Student: One glutamate on a target helix meets four residues of the starting nanobody's CDR3. The target is a TfoX N-terminal domain-containing protein from the Terrabacteria group.

Target sequence: MNGDGSALADRVRALLTAHSTREVPMFGGLSFMVDEKMVVSVRPGAELLAHVDPERSPHLVTLPGARPAEMGAGRAMGPGWISVSADVIEDDERLAFWVGEAVEYVGNR

Starting nanobody: AVQLQASGGGFVQPGGSLRLSCAASGFDLKLFVVGWFRQAPGKEREFVSYIYSVDNSPYYEDSVKGRFTISRDNSKNTVYLQMNSLRAEDTATYYCAATLRRTGYDNAERYIYWGQGTQVTVSS

The predicted pose of the binder on its target:
């Protein structure tokens, strides 16, 4: 994990302190698993990958810094996979928003 | 473990007032929706109030609206429940809880961070 990604991972870990979590290398970064389901991944350059409700994706991708997520060679990951830019999630409230969207989706499955 | 700690309970006569505090340690409470729930003996926990994380918008269960006020002091990492015009039916153990969930804040199952409760007893 590069330096920017290490700081972001610490912030995600702090938000999830009361959850039963596991951290694994997956999806191009350090992935946080809640109840064995991926919620977010910290990617190179402190980009956040979030796994959110696919039915909310059309709205969520319009938010600042959000875009449809891609995996190697530019392949789309599909609905519910959103990348969020590092500059937007420097704001603690924005980070908590995206982590919360992912936690909501896990909690509904 | 990270905990919320509810305090400020006690004995009070009907019509009296108490202020409950919900202090967090180990995490930044301002990023969470915080709710108050209560449980009388032999009953399930019931929703009392919550305060939203972004704009501190408060919400109240109908039976406490106008009597209870929820507020947040981020500098102390604490949420308060001011309880006025207390009635015998307000007697319960009061718990605070926090969540990152996006809906259903009146449902205790949505909350993951829970603290020990504080007893409120309203009696003549």
């Amino acid at each position: 994990m590069n330096g920017d990604g290490s700081a972001l991972a610490d912030r995600v870990r702090a938000l999830l302190t009361a959850h039963s979590t596991r951290e694994v290398p997956m999806f191009g970064g350090l992935s946080f698993m809640v109840d064995e389901k991926m919620v977010v991944s910290v990617r190179p350059g402190a980009e956040l990958l979030a796994h959110v409700d696919p039915e909310r994706s059309p709205h969520l991708v319009t938010l600042p810094g959000a875009r449809p997520a891609e995996m190697g060679a530019g392949r789309a990951m599909g609905p519910g996979w959103i990348s969020v830019s590092a500059d937007v999630i420097e704001d603690d409230e924005r980070l908590a928003f995206w982590v919360g969207e992912a936690v909501e989706y896990v909690g509904n499955r | 473990a990270v905990q919320l700690q509810a305090s400020g309970g006690g004995f009070v006569q009907p019509g009296g007032s108490l202020r409950l505090s919900c202090a967090a340690s180990g995490f930044d409470l301002k990023l969470f929706v915080v709710g108050w729930f209560r449980q009388a003996p032999g009953k399930e926990r019931e929703f009392v109030s919550y305060i939203y994380s972004v704009d501190n918008s408060p919400y109240y269960e109908d039976s406490v609206k106008g009597r209870f006020t929820i507020s947040r002091d981020n500098s102390k990492n604490t949420v308060y429940l001011q309880m006025n015009s207390l009635r015998a039916e307000d007697t319960a153990t009061y718990y605070c809880a926090a969540t990152l969930r996006r809906t259903g804040y009146d449902n205790a199952e949505r909350y993951i961070y829970w603290g020990q409760g504080t007893q409120v007893t309203v009696s003549s």

Tutor: That is target Glu104, contacted by binder Arg101, Arg102, Thr103 and Arg110. Numbering is sequential along each chain, not an antibody scheme. All structures and outcomes here are computed, not measured.

Student: What happens with phenylalanine in place of Val54 in the binder's CDR2, and proline in place of Ala108 in CDR3?

Tutor: Neither original residue steadily touches the target. The mutant ranks worse than the start, and no reliable pose emerges to explain why.

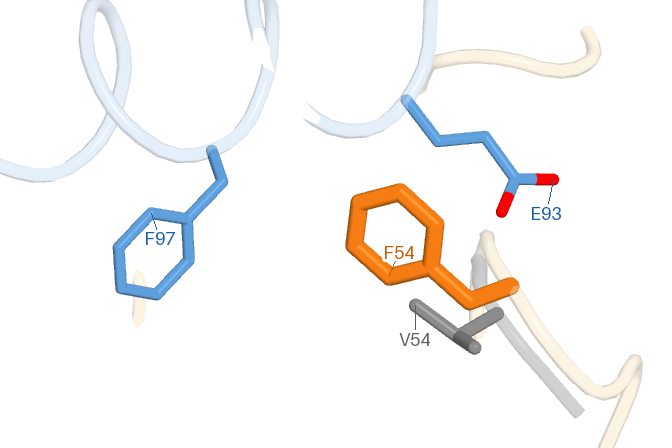
Phenylalanine in place of Val54, with the old side chain gray, the new one orange, and target Glu93 and Phe97 blue. Only one of the repeated predictions is pictured each time, with dashes for its possible hydrogen bonds; the discussion ignores those that don't recur across predictions.

Student: And phenylalanine in place of Ser53, in CDR2?

Tutor: Ser53 has no lasting contact either. The calculation disfavors this edit and cannot place the binder with confidence.

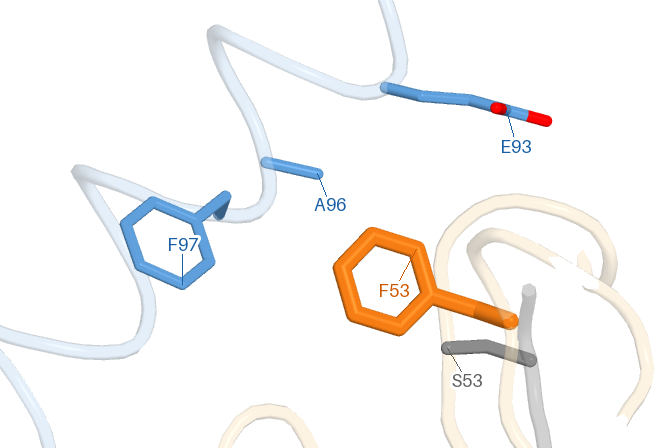
Phenylalanine in place of Ser53, with target Glu93, Ala96 and Phe97.

Student: What about phenylalanine in place of Val54 alone?

Tutor: Replacing this noncontacting valine lowers predicted affinity. The pose is uncertain, but a bulky ring seems unwelcome even without the proline edit.

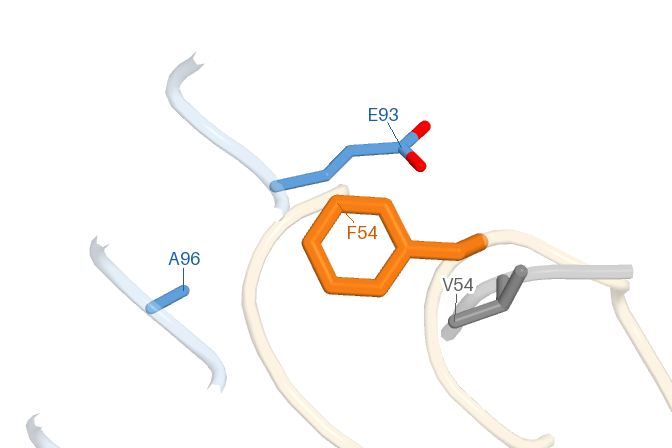
Phenylalanine in place of Val54, with target Glu93 and Ala96.

Student: Suppose CDR1 takes lysine in place of Asp28 and arginine in place of Lys30, alongside phenylalanine in place of Ser53?

Tutor: Asp28 sits near the similarly charged target Asp92; the others lack steady partners. This mutant ranks better and becomes the running best. Lys28 and Arg30 both form salt bridges with Asp92, while Phe53 grazes target Glu93. Since Phe53 alone is disfavored, turning repulsion into attraction is the likely benefit.

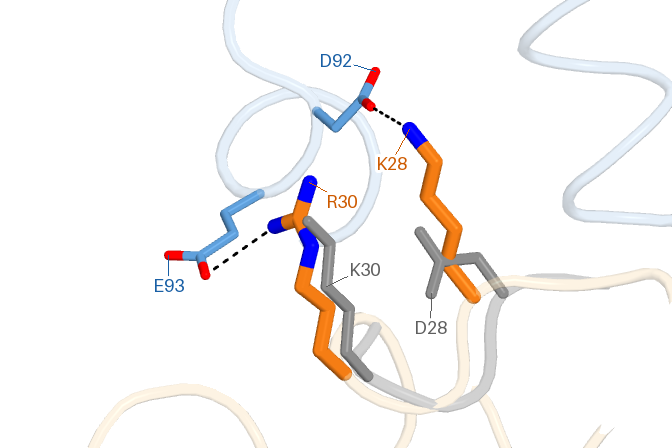
Arginine in place of Lys30 and lysine in place of Asp28, with target Asp92 and Glu93.

Student: From there, methionine in place of Arg30 and, in CDR3, phenylalanine in place of Leu100 and aspartate in place of Tyr113?

Tutor: The originals contact target Asp92, Leu15 and Ala18, respectively. Predicted affinity falls sharply. Without a dependable pose, I can only suspect the lost salt bridge or disturbed nonpolar packing.

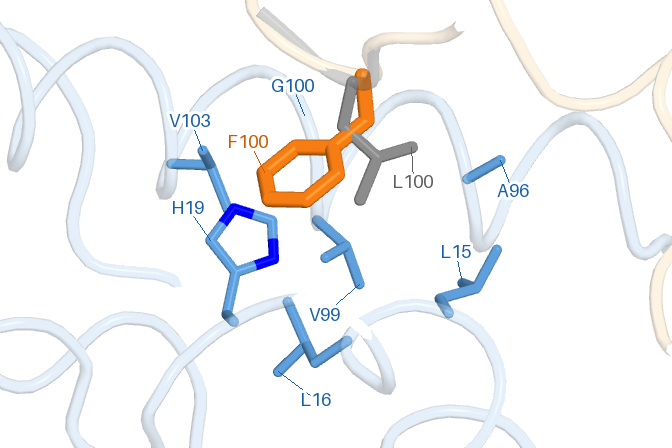
Phenylalanine in place of Leu100, overlaid on the earlier pose, with target Leu15, Leu16 and Val99.

Student: How about histidine in place of Lys28 and alanine in place of Phe53?

Tutor: Lys28 pairs with target Asp92, and Phe53 brushes target Glu93. The mutant ranks far worse and has no settled pose. Histidine, mostly neutral, probably replaces lysine's charge poorly, though neither edit is isolated.

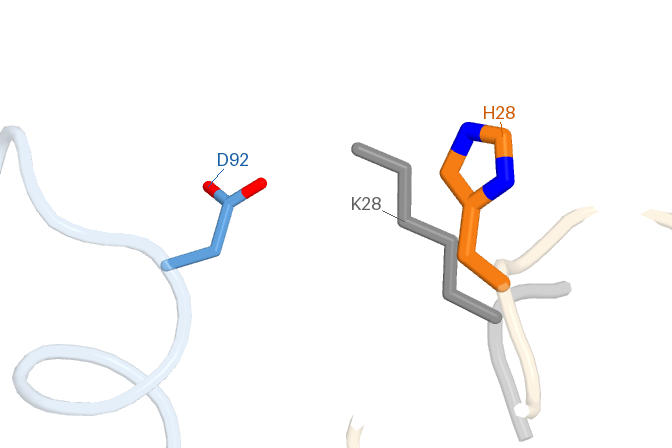
Histidine in place of Lys28, with target Asp92.

Student: Valine in place of Phe53, tyrosine in place of Arg102 and histidine in place of Ile112?

Tutor: Besides Phe53's light contact, Arg102 bridges to target Glu101 and lies along its helix, and Ile112 rests against target Ala18 and His19. The combination is strongly disfavored by the calculation. Its placement is unresolved, but losing a positive charge beside glutamates may contribute.

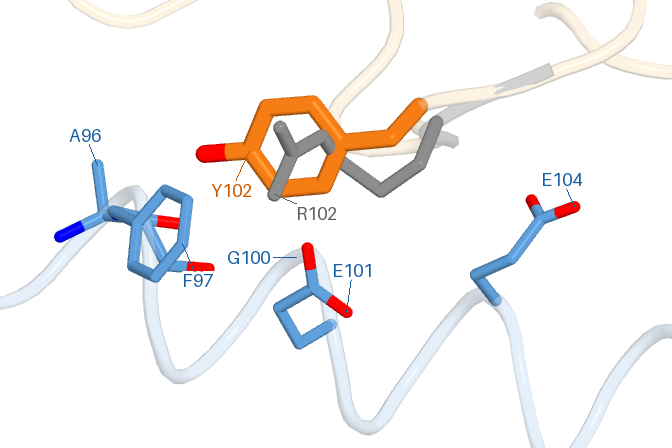
Tyrosine in place of Arg102, overlaid on the earlier pose, with target Phe97, Glu101 and Glu104.

Student: What of tyrosine in place of Arg30 with arginine in place of Tyr113?

Tutor: Arg30 pairs with target Asp92, and Tyr113 leans on target Ala18. This mutant badly underperforms in silico, with no trustworthy pose. It plausibly removes charge from an acidic patch and adds it at a nonpolar one.

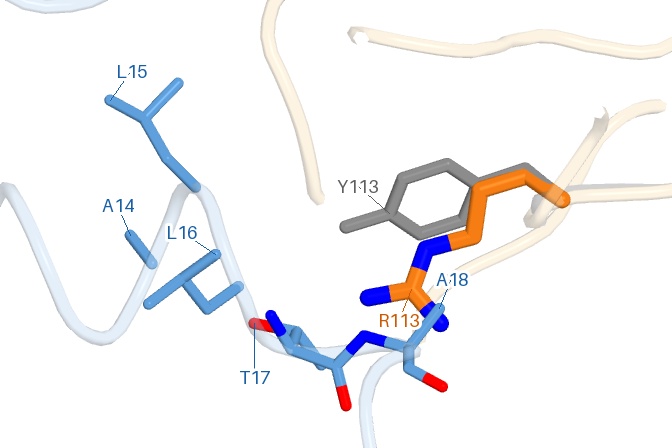
Arginine in place of Tyr113, overlaid on the earlier pose, with target Leu15, Thr17 and Ala18.

Student: And serine in place of Val33, in CDR1, with proline in place of Ala108?

Tutor: Neither original has a steady target partner. Predicted affinity rises greatly, making this the running best. The new residues make no steady contact either, but binder Phe53 now meets target Ala96, and binder Arg102 lies against target Arg56 despite their like charges. Binder Val2, Leu100 and Arg102 lose contact with target Thr17, Leu15 and Gly100, respectively. These shifts don't explain the gain; altered loop shape or stiffness might.

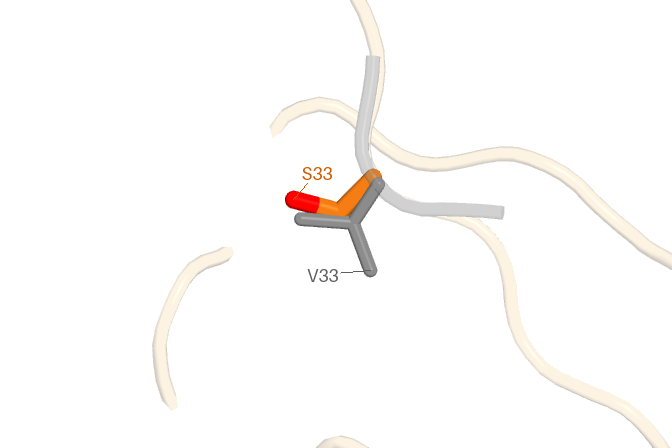
Serine in place of Val33, with no target residue close enough to draw.

Student: Next, tryptophan in place of both Phe32 and Tyr113?

Tutor: They touch target Leu15 and Ala18, respectively. The pair is expected to reduce affinity. Both contacts persist and Trp113 adds target Thr17, so contacts alone don't account for it; the larger rings may fit less comfortably.

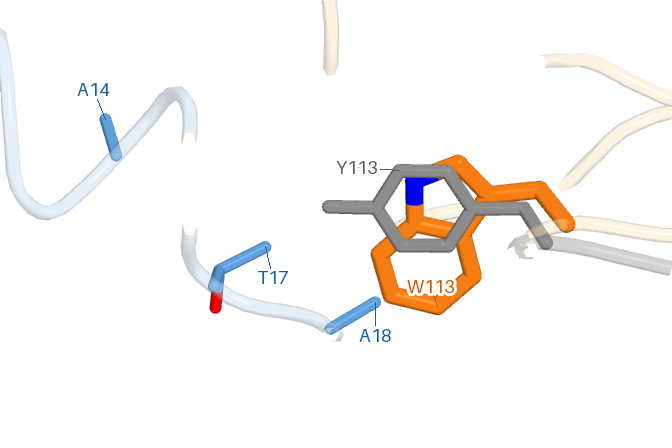
Tryptophan in place of Tyr113, with target Ala14, Thr17 and Ala18.

Student: Tyrosine in place of Phe53 and glutamate in place of Arg102?

Tutor: Phe53 sits on target Ala96; Arg102 touches target Arg56, bridges to Glu101 and makes a backbone hydrogen bond with Glu104. The mutant ranks far worse. It docks differently, with Tyr53 against Arg56 and Glu102 lacking a steady partner. Repulsion from the target's glutamates is a plausible cause.

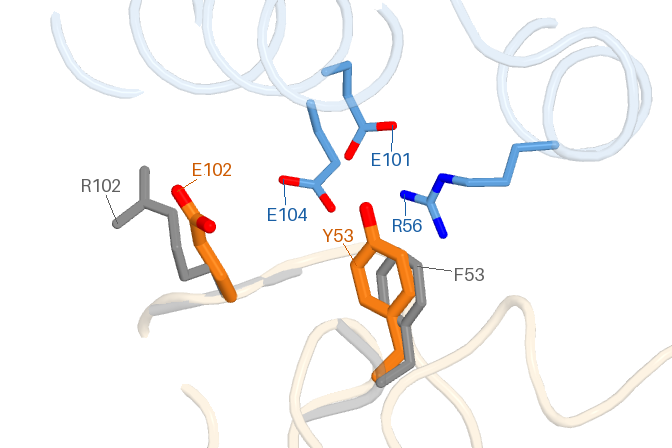
Tyrosine in place of Phe53 and glutamate in place of Arg102, the old binder overlaid on the new pose, with target Arg56, Glu101 and Glu104.

Student: What does alanine in place of Thr103 do?

Tutor: Thr103 nestles against target Glu104, hydrogen bonding through both side chain and backbone. Predicted affinity falls. Alanine keeps only the backbone bond, suggesting that threonine's hydroxyl and packing matter.

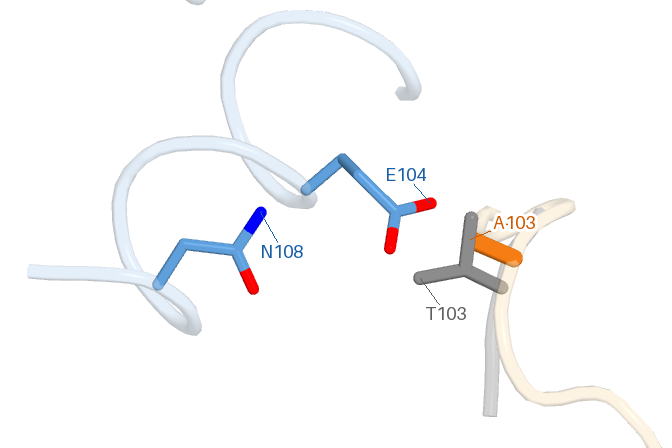
Alanine in place of Thr103, with target Glu104 and Asn108.

Student: Tyrosine in place of Leu31, tryptophan in place of Arg102 and histidine in place of Tyr113?

Tutor: Leu31, in CDR1, fits among target Leu15, Asp92, Glu93 and Ala96; Arg102 bridges to target Glu101, and Tyr113 covers target Ala18. The calculation heavily disfavors this mutant and yields no clear pose. Crowding at position 31 and the lost charge are both candidates.

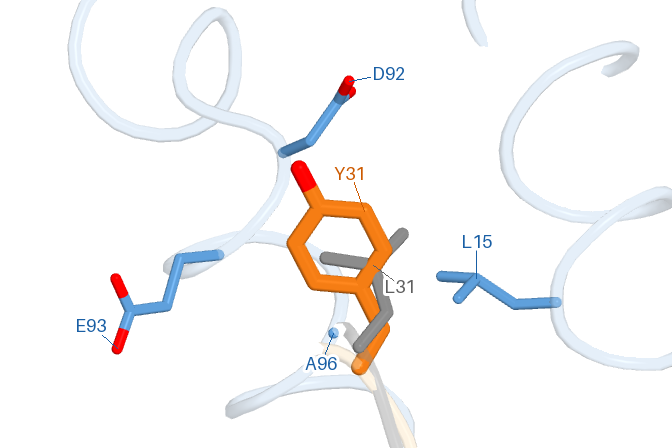
Tyrosine in place of Leu31, with target Leu15, Asp92, Glu93 and Ala96.

Student: Asparagine in place of Phe53, phenylalanine in place of Arg101 and aspartate in place of Asn107?

Tutor: Phe53 touches target Ala96, while Asn107, in CDR3, has no steady partner. Arg101 lies over target Val103, Glu104 and Gly107, bridging to Glu104 and hydrogen bonding to Asn108. Predicted affinity falls steeply. Phe101 keeps the packing but neither polar bond, and Asn53 and Asp107 make no lasting contact. New hydrogen bonds from binder Arg110 to target Gly107 and Asn108 apparently cannot compensate.

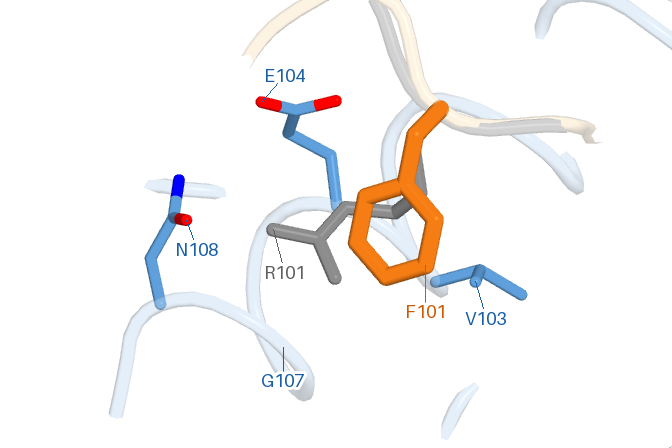
Phenylalanine in place of Arg101, with target Val103, Glu104, Gly107 and Asn108.

Student: And isoleucine in place of Tyr113?

Tutor: Tyr113 rests on target Ala18. The mutant outperforms the running best in silico and replaces it. Ile113 touches the same alanine, so no new contact explains this; perhaps a compact nonpolar side chain suits that methyl group better.

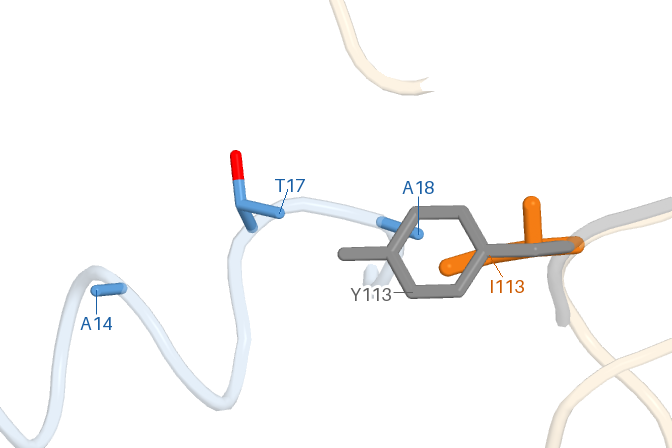
Isoleucine in place of Tyr113, with target Ala14, Thr17 and Ala18.

Student: Phenylalanine in place of Leu31, with tyrosine in place of Ile113?

Tutor: Leu31 sits between target Leu15 and the Asp92 helix, and Ile113 on target Ala18. These edits are expected to reduce affinity greatly. Tyr113 keeps Ala18, but Phe31 loses Leu15, and binder Lys28 loses its bridge to Asp92. The ring may displace CDR1, adding to the cost of restoring tyrosine.

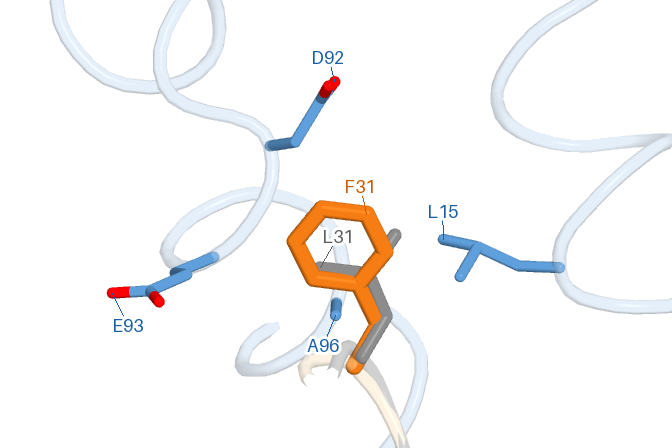
Phenylalanine in place of Leu31, with target Leu15, Asp92, Glu93 and Ala96.

Student: Which design is best overall?

Tutor: The one carrying Lys28, Arg30, Ser33, Phe53, Pro108 and Ile113. It ranks far better than the start, with a confidently predicted interface.

Its sequence: AVQLQASGGGFVQPGGSLRLSCAASGFKLRLFSVGWFRQAPGKEREFVSYIYFVDNSPYYEDSVKGRFTISRDNSKNTVYLQMNSLRAEDTATYYCAATLRRTGYDNPERYIIWGQGTQVTVSS

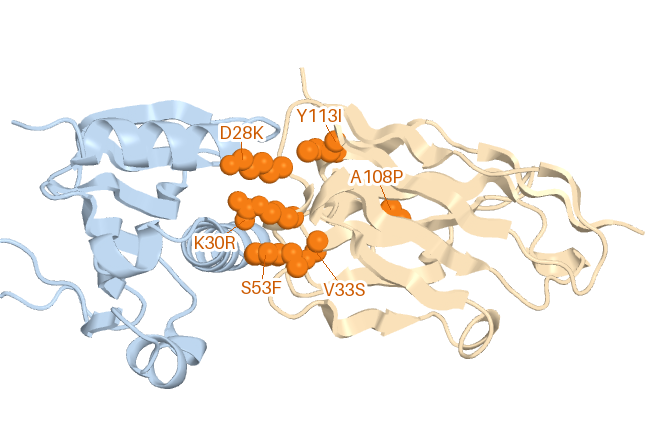
The final complex, target pale blue and binder pale orange, with side chains that differ from the start as orange spheres.

Student: So what does this target want from a binder?

Tutor: The predictions favor positive charges along its acidic helix: binder Lys28 at target Asp92, Arg30 at Asp92 and Glu93, Arg102 at Glu101, and Arg101 and Arg110 at Glu104, where binder Thr103 adds a hydroxyl.

They also favor nonpolar packing: binder Leu31 and Phe32 on target Leu15, Ile112 and Ile113 on Ala18, and, in this background, Phe53 on Ala96. Binder Ser33 and Pro108 are favored as a pair, without steady target contact.

In the binder, avoid phenylalanine at 54 and alanine at 103. Mutants with aromatics at 31, tryptophans at 32 and 113, or lost positive charge at 28, 30, 101 or 102 are also disfavored, though those edits appear only in combinations.